# Substitutions in a minibinder against 4a-hydroxytetrahydrobiopterin dehydratase

The target is 4a-hydroxytetrahydrobiopterin dehydratase from Saccharomycetaceae.

Target sequence: MFNKIVKSEAERVSAADLQKALKQLKGWTHDNSRLVREVAFKDYQLTWAFLTQVAMRSHLWGHHPLITTSYTSVRLELQTHDLEMSPGVSNIDVKLAKQIEKYISQHQ

Starting binder sequence: DEEEEAIDELIDRLAEIFKELLEEAEEVTSPEELKDLLQRRFNRVVAEIKKMGLKKFIAEEFKEHFSILLKAQFGVDADGDDDGGFDFKFKVNN

Predicted structure:
């Protein structure tokens, strides 16, 4: 069961717009056509507070990161598969990355 | 948009409730204490959602997500023992 509350049309970001976004998204890198963030938290409870925020926001926007977590370490990879020609970084990935960075800052 | 701000606030609040739940759960020593704790925190989640005045389907999505978190962490169903009707996907390493 899955419901989307907020929808945006996904569009591939230009190289120029991506570089501009990355200047504002310190800690994020562009790797293999993905936006990547690795972060660690002080303890397990803060880690899951963060993961809860990400999961709930992602579900409401209908766009989900690949999340890899081990104890207090988290790696997030953002990509849009439904782009023309090939998967890549879209405006939705950048929007979600900005929101995730807000959550990271709340728990550091 | 006022609804988006309410959603942001609710997400933050529910995450805090879940964090506090995990902290309290470390001190639970019996199944009865755990059940009581989970029920109290779920009831608090429902109350927080109601305070936000969100559309019904959005409110139900938040309740479903919190139920999934409880199942993932504690192996419990907040709405019963039916394993159909919700889907919550990400990788978690133990």
């Amino acid at each position: 069961m899955f419901n989307k509350i907020v929808k945006s049309e996904a569009e591939r970001v230009s190289a120029a717009d991506l570089q501009k976004a990355l200047k504002q998204l310190k800690g994020w890198t562009h790797d293999n056509s993905r936006l990547v963030r690795e972060v660690a938290f002080k303890d397990y409870q803060l880690t899951w507070a963060f993961l809860t925020q990400v999961a709930m926001r992602s579900h409401l926007w209908g766009h989900h990161p690949l999340i890899t977590t081990s104890y207090t370490s988290v790696r997030l990879e953002l990509q849009t598969h439904d782009l023309e020609m090939s998967p890549g970084v879209s405006n939705i990935d950048v929007k979600l990355a900005k929101q995730i960075e807000k959550y990271i800052s709340q728990h550091q | 948009d006022e609804e988006e701000e309410a959603i942001d606030e609710l997400i933050d609040r529910l995450a805090e409730i879940f964090k506090e739940l995990l902290e309290e759960a470390e001190e639970v020593t019996s199944p009865e204490e755990l059940k009581d704790l989970l029920q109290r925190r779920f009831n608090r989640v429902v109350a927080e959602i109601k305070k936000m005045g969100l559309k019904k389907f959005i409110a139900e999505e938040f309740k479903e997500h919190f139920s999934i978190l409880l199942k993932a962490q504690f192996g419990v169903d907040a709405d019963g023992d039916d394993d159909g009707g919700f889907d919550f996907k990400f990788k978690v390493n133990n």

Every structure here is computed, and every binding outcome is a prediction from a modeled interface rather than a measurement.

1. Is changing the binder's isoleucine 58 to valine and glutamate 61 to glutamine an upgrade? No, it is a predicted sidegrade, and the starting design remains the parent sequence. In helix 3, Val58 trades a glancing contact with the target's Leu60 for packing against its Phe2, while Gln61 loses the hydrogen bond to the target's His59. Either these changes offset each other or neither matters much.

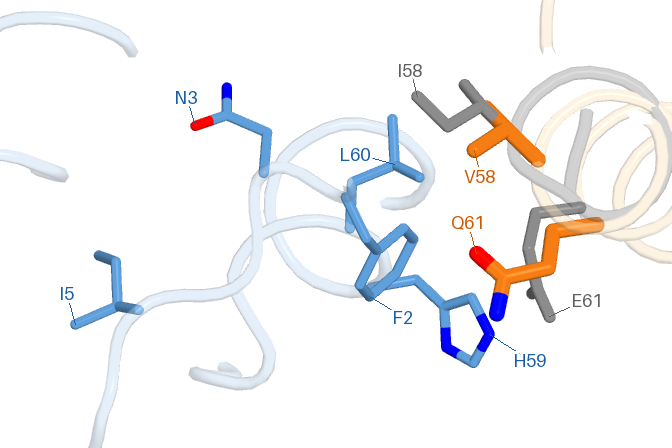
Isoleucine 58 to valine and glutamate 61 to glutamine near the target's Phe2, His59 and Leu60, with old side chains gray, new ones orange and target residues blue. Dashes in these pictures mark polar contacts in a single prediction; the text goes by what most predictions agree on, which may be fewer bonds.

2. What is expected from glutamate 23 to leucine, glutamate 61 to isoleucine, glutamate 64 to serine and phenylalanine 66 to tyrosine together? Binding is likely impaired relative to the parent sequence. Leu23 still lies against the target's Gln45, and position 64 stays off the interface. Ile61 exchanges the bond to the target's His59 for packing on its Met56, which Tyr66 no longer reaches. The binder moves and loses some helix 1 contacts, but no single substitution can be blamed.

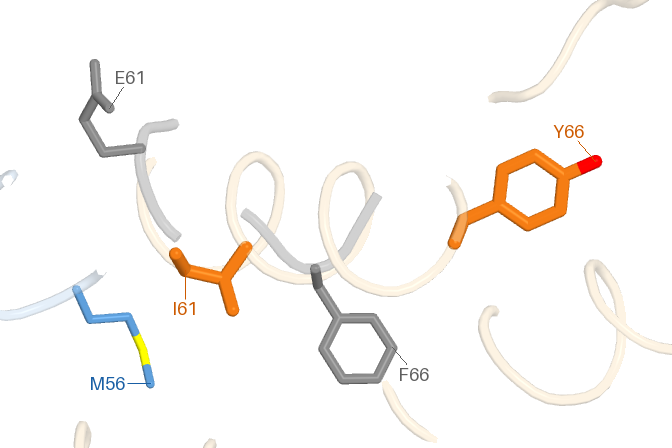
Glutamate 61 to isoleucine and phenylalanine 66 to tyrosine near the target's Met56, with the old binder laid onto the new pose.

3. Is alanine 15 to lysine harmful or helpful to the complex? Very harmful, the prediction says. Ala15, in helix 1, nestles against the target's Ala49, Thr52 and Gln53. Lysine gives up Ala49 and reaches the target's His107, while the binder's Asp12 loses its hydrogen bond to the target's Gln53. The spot is probably too tight for a long, charged side chain.

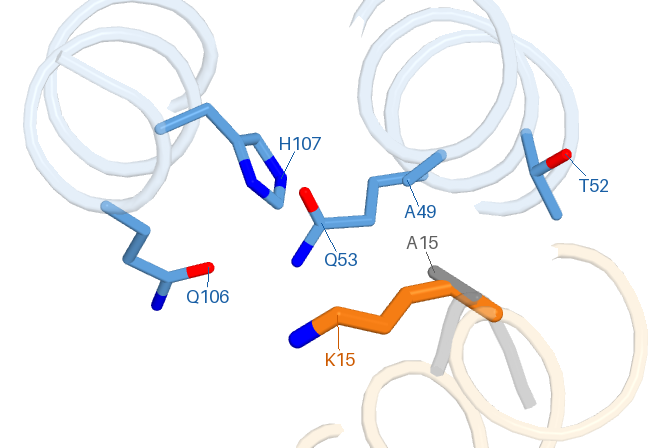
Alanine 15 to lysine among the target's Ala49, Thr52, Gln53 and His107.

4. True or false: the phenylalanine 88 to methionine mutant would outperform the parent sequence? False, the two are predicted to tie. Position 88 lies in a binder loop, where neither side chain holds on to the target, so little change makes sense.

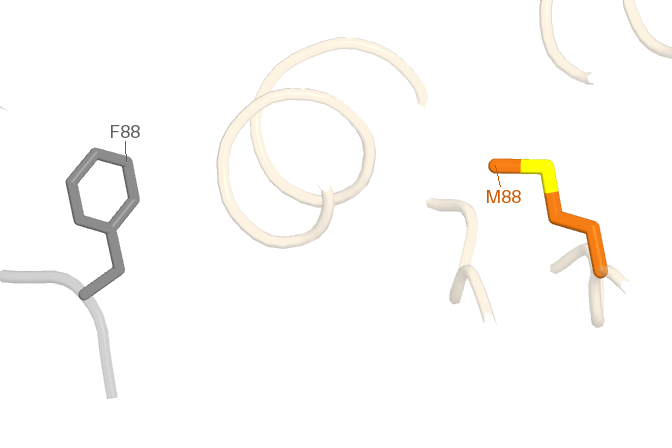
Phenylalanine 88 to methionine, with the old binder laid onto the new pose and no target residue close enough to draw.

5. Briefly, what does phenylalanine 18 to methionine do to binding? It improves it in the model, and this mutant becomes the parent sequence. Both side chains pack from helix 1 against the target's Trp48, but the binder settles differently. Its Leu22 now meets the target's Tyr44 and its Phe66 the target's Thr52 and Met56, while its Ala15 and Lys19 each give up some packing. Slim, flexible methionine may let the helices seat better than a rigid ring does.

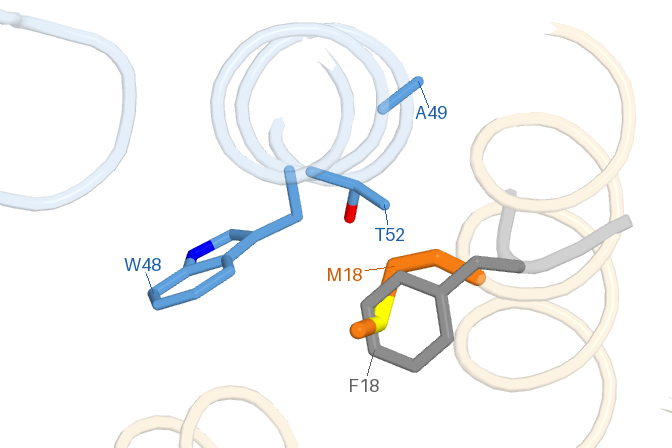
Phenylalanine 18 to methionine beside the target's Trp48, Ala49 and Thr52.

6. Is lysine 55 to arginine with lysine 63 to alanine an upgrade? Yes, a predicted upgrade, and both substitutions join the parent sequence. Neither loop position 55 nor position 63 in helix 3 makes lasting contact with the target, before or after. The binder repositions, but the contacts do not explain the gain.

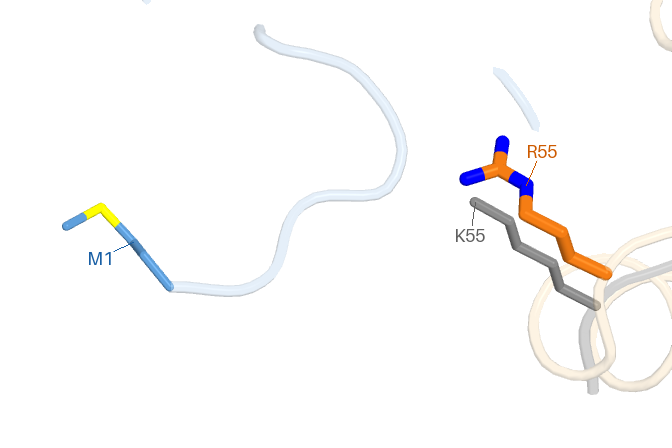
Lysine 55 to arginine near the target's Met1.

7. How is isoleucine 7 to arginine expected to compare with the parent sequence? It likely binds less well. Both residues rest against the target's Leu60 from helix 1, but the binder shifts and its His65 loses the target's Ala55. A positive charge may be a poor fit beside a leucine and near the target's Arg57.

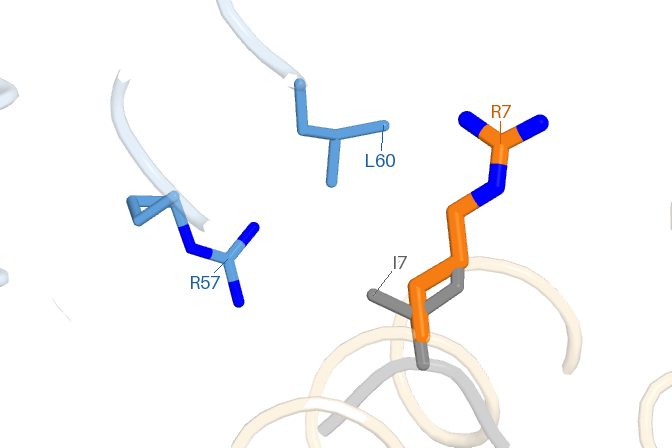
Isoleucine 7 to arginine beside the target's Arg57 and Leu60.

8. Does leucine 22 to valine harm or help the complex? Neither; it is modeled as roughly neutral, and leucine stays. Valine keeps this helix 1 position in contact with the target's Tyr44, Gln45 and Trp48, so a shorter hydrophobic side chain seems sufficient.

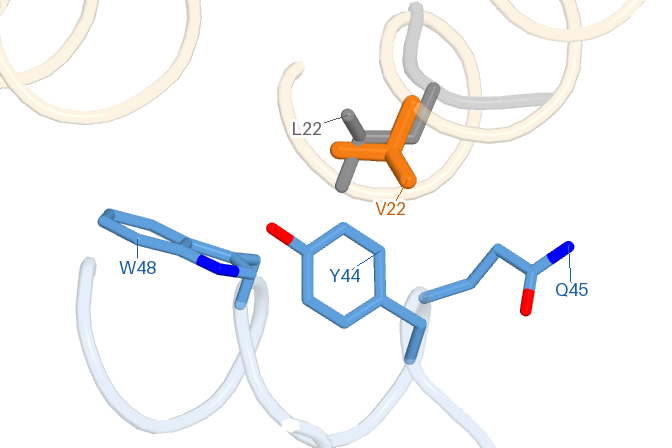
Leucine 22 to valine against the target's Tyr44, Gln45 and Trp48.

9. True or false: phenylalanine 66 to serine would beat the parent sequence? False, it is predicted to fall far short. Phe66 covers the target's Thr52 and Met56, and small, polar serine reaches neither. Helix 3 slips, with the binder's Leu69 leaving the target's Thr52 and Ala55, and new contacts from binder residues 57 and 58 do not compensate. The ring probably both supplies hydrophobic surface and braces the helix.

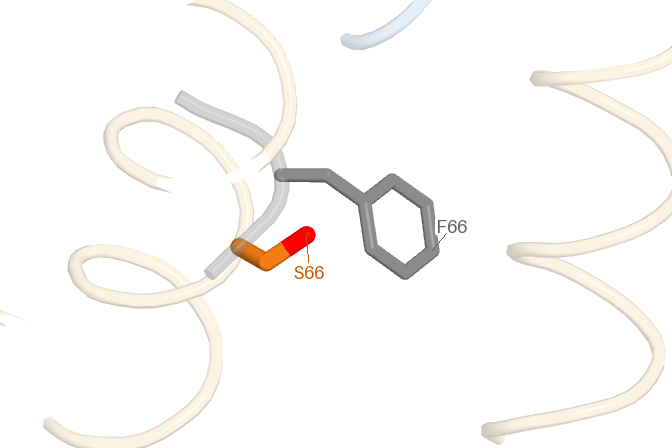
Phenylalanine 66 to serine, with the old binder laid onto the new pose and no target residue close enough to draw.

10. In short, how does glutamine 73 to phenylalanine affect binding? It has no clear predicted effect, and is not kept. Gln73, in helix 3, hydrogen-bonds to and packs against the target's Tyr44 and Trp48. Phenylalanine retains only the packing, in an altered pose, which suggests those bonds are replaceable.

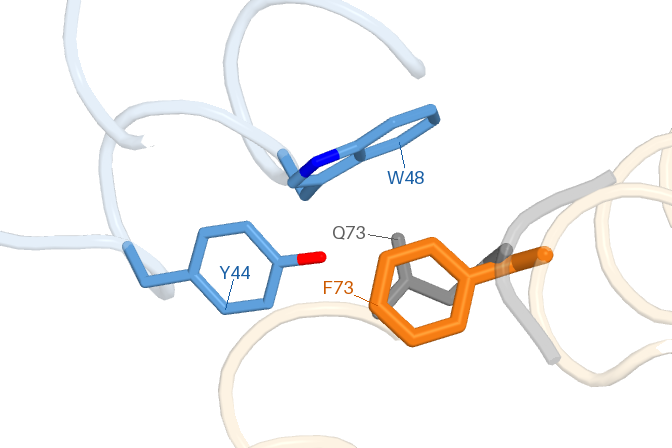
Glutamine 73 to phenylalanine against the target's Tyr44 and Trp48.

11. Is methionine 18 to tyrosine an upgrade? No, a predicted downgrade. Tyrosine still meets the target's Trp48, but the binder moves, its Leu22 losing the target's Tyr44 and Trp48 and its Ile7 the target's Leu60. The binder's Ala15 and Lys19 recover the contacts they had with phenylalanine here, so an aromatic ring seems to encourage a less favorable seating.

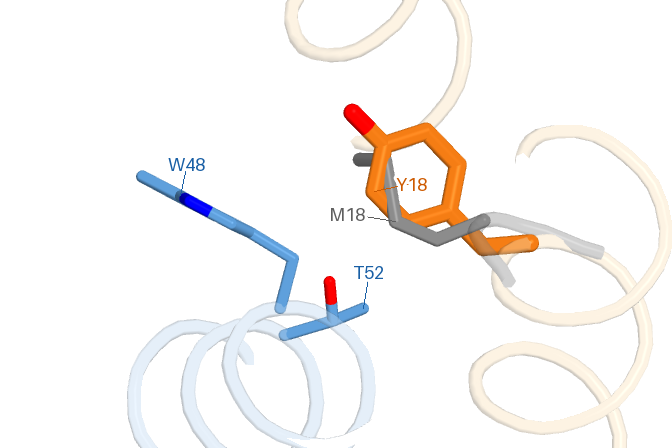
Methionine 18 to tyrosine beside the target's Trp48 and Thr52.

12. What is the expected outcome of leucine 10 to alanine, phenylalanine 62 to leucine, histidine 65 to aspartate and glutamine 73 to alanine together? Binding is likely improved, and all four enter the parent sequence. Position 10 remains off the interface, and Leu62 keeps the packing on the target's Met56. Asp65 lets go of the target's Ala55 but still hydrogen-bonds to its His59, a good partner for a carboxylate. Ala73 touches the target's Trp48 and bonds to its Tyr44 through the backbone. The binder's Ile58 and Ala72 gain contacts with the target's Leu60 and Trp48, respectively. Smaller side chains may let helix 3 sit closer, though the credit cannot be divided.

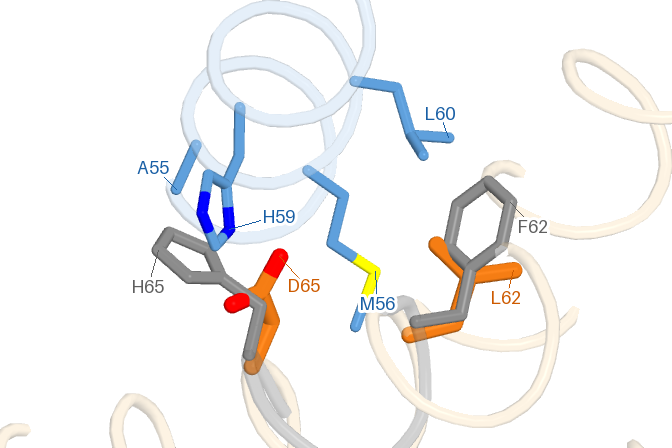
Histidine 65 to aspartate and phenylalanine 62 to leucine near the target's Ala55, Met56, His59 and Leu60.

13. Is aspartate 12 to glutamate with alanine 72 to proline harmful or helpful? Neither, by prediction, so the pair is dropped. The longer Glu12 loses the hydrogen bond to the target's Gln53 and only grazes it, while Pro72 maintains contact with the target's Trp48. The binder's Asp8 gains a salt bridge to the target's Lys102 and a hydrogen bond to its Tyr103, perhaps offsetting the loss.

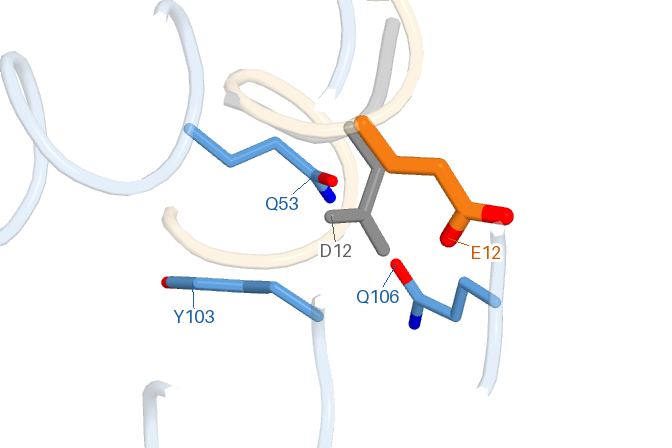
Aspartate 12 to glutamate near the target's Gln53, Tyr103 and Gln106.

14. True or false: the aspartate 12 to asparagine mutant would outperform the parent sequence? False, the model has them about level. Asparagine has the same reach and preserves the hydrogen bond to the target's Gln53, so the negative charge appears unnecessary.

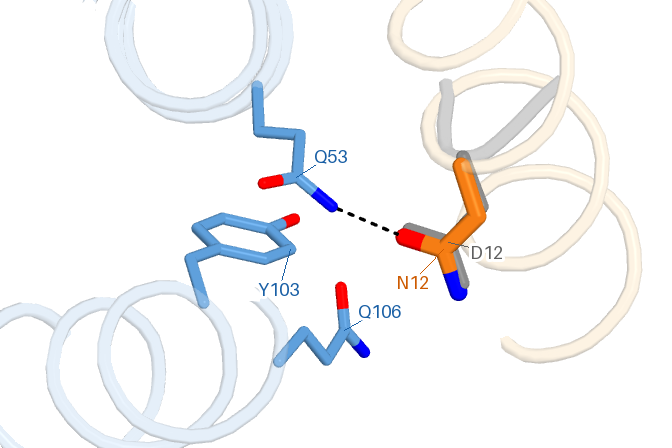
Aspartate 12 to asparagine beside the target's Gln53, Tyr103 and Gln106.

15. Briefly, what do glutamate 4 to glutamine and leucine 14 to phenylalanine do to binding? Little, as computed, and neither is kept. In helix 1, Glu4 has a backbone hydrogen bond with the target's Arg57, which Gln4 merely brushes. Phe14 lies against the target's Met56 as leucine does, and the extra bulk brings no evident benefit to the pair.

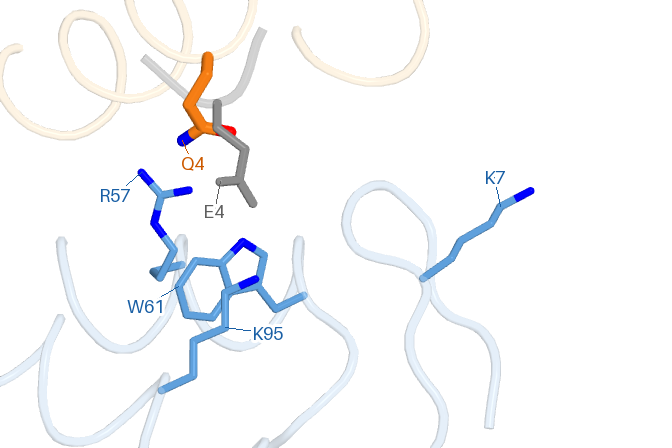
Glutamate 4 to glutamine near the target's Lys7, Arg57, Trp61 and Lys95.

16. Is glutamate 23 to arginine an upgrade? No, more of a predicted sidegrade, and glutamate stays. Arginine keeps the packing on the target's Gln45 and adds a salt bridge to its Asp43. The charges match, but such a pair at the edge of an interface may gain little over contact with water.

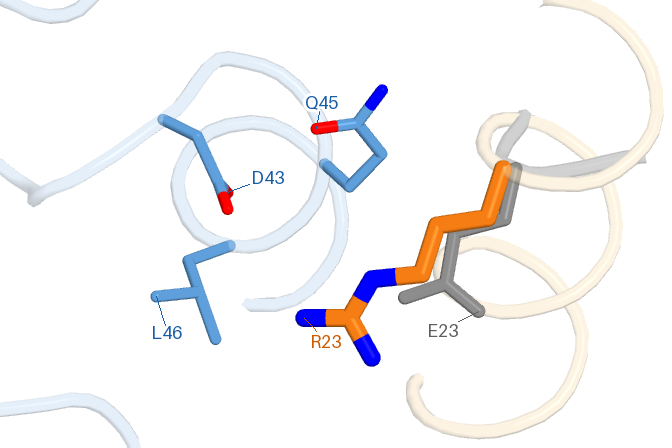
Glutamate 23 to arginine near the target's Asp43, Gln45 and Leu46.

17. How should arginine 55 to methionine fare against the parent sequence? Binding is likely comparable, so arginine remains. Arg55 now just skims the target's Phe2, and methionine makes no persistent contact. This loop position does not seem to need a positive charge.

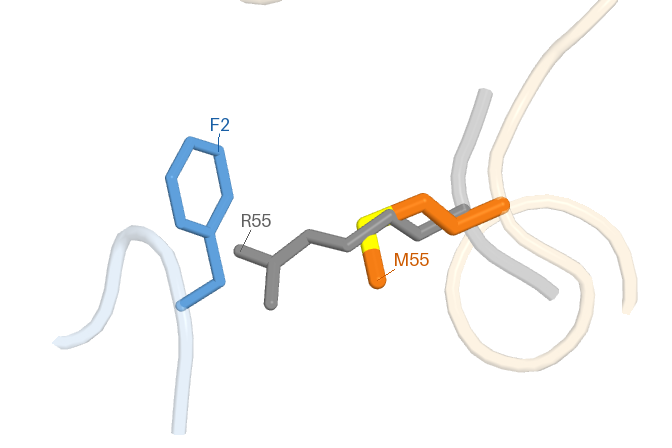
Arginine 55 to methionine near the target's Phe2.

18. Is methionine 18 to isoleucine with alanine 72 to isoleucine harmful or helpful? Harmful, according to the prediction. Both isoleucines pack on the target's Trp48, and Ile18 also reaches its Thr52. The binder shifts and its Asp8 pairs with the target's Lys102, yet the added contacts bring no advantage. Branched side chains may crowd the tryptophan, but either substitution could be responsible.

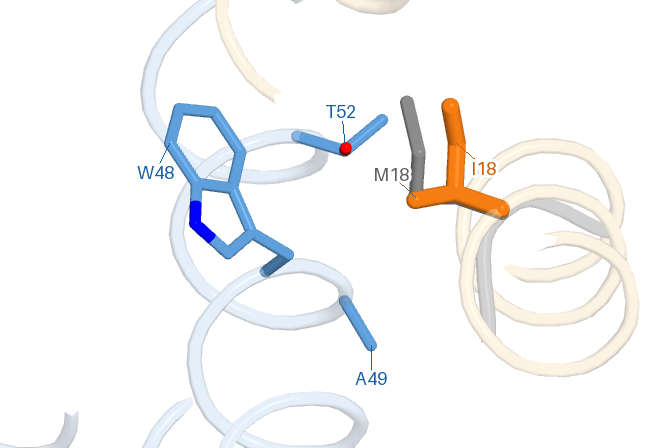
Methionine 18 to isoleucine beside the target's Trp48, Ala49 and Thr52.

The best design is the mutant from trial 12, which has a confidently modeled interface and is predicted to bind far better than the starting design. It carries Ala10, Met18, Arg55, Leu62, Ala63, Asp65 and Ala73.

Final binder sequence: DEEEEAIDEAIDRLAEIMKELLEEAEEVTSPEELKDLLQRRFNRVVAEIKKMGLRKFIAEELAEDFSILLKAAFGVDADGDDDGGFDFKFKVNN

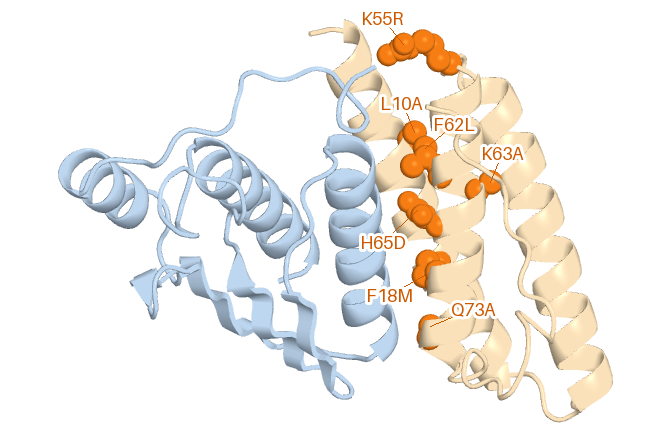
The whole final complex, with the target pale blue, the binder pale orange and the side chains that differ from the start as orange spheres.

The predictions favor a binder that lays helices 1 and 3 along the target's Trp48, Thr52, Met56 and Leu60. The clearest preferences are for a small residue at binder position 15, flexible methionine at 18 and a large hydrophobic side chain at 66. Nonpolar residues at binder positions 7, 11, 14, 22, 62 and 69 support that core, with some freedom of size at 14 and 22.

Around it, the favored design pairs its Asp8 with the target's Arg57, its Asp12 with the target's Gln53, its Glu26 with the target's Gln45, and its Glu61 and Asp65 with the target's His59. Binder positions 12, 23 and 73 tolerate changes, and an extra salt bridge does not by itself promise a gain. The predictions argue against long positive side chains at 7 and 15, aromatic rings at 18, serine at 66, and isoleucine at 18 and 72 together.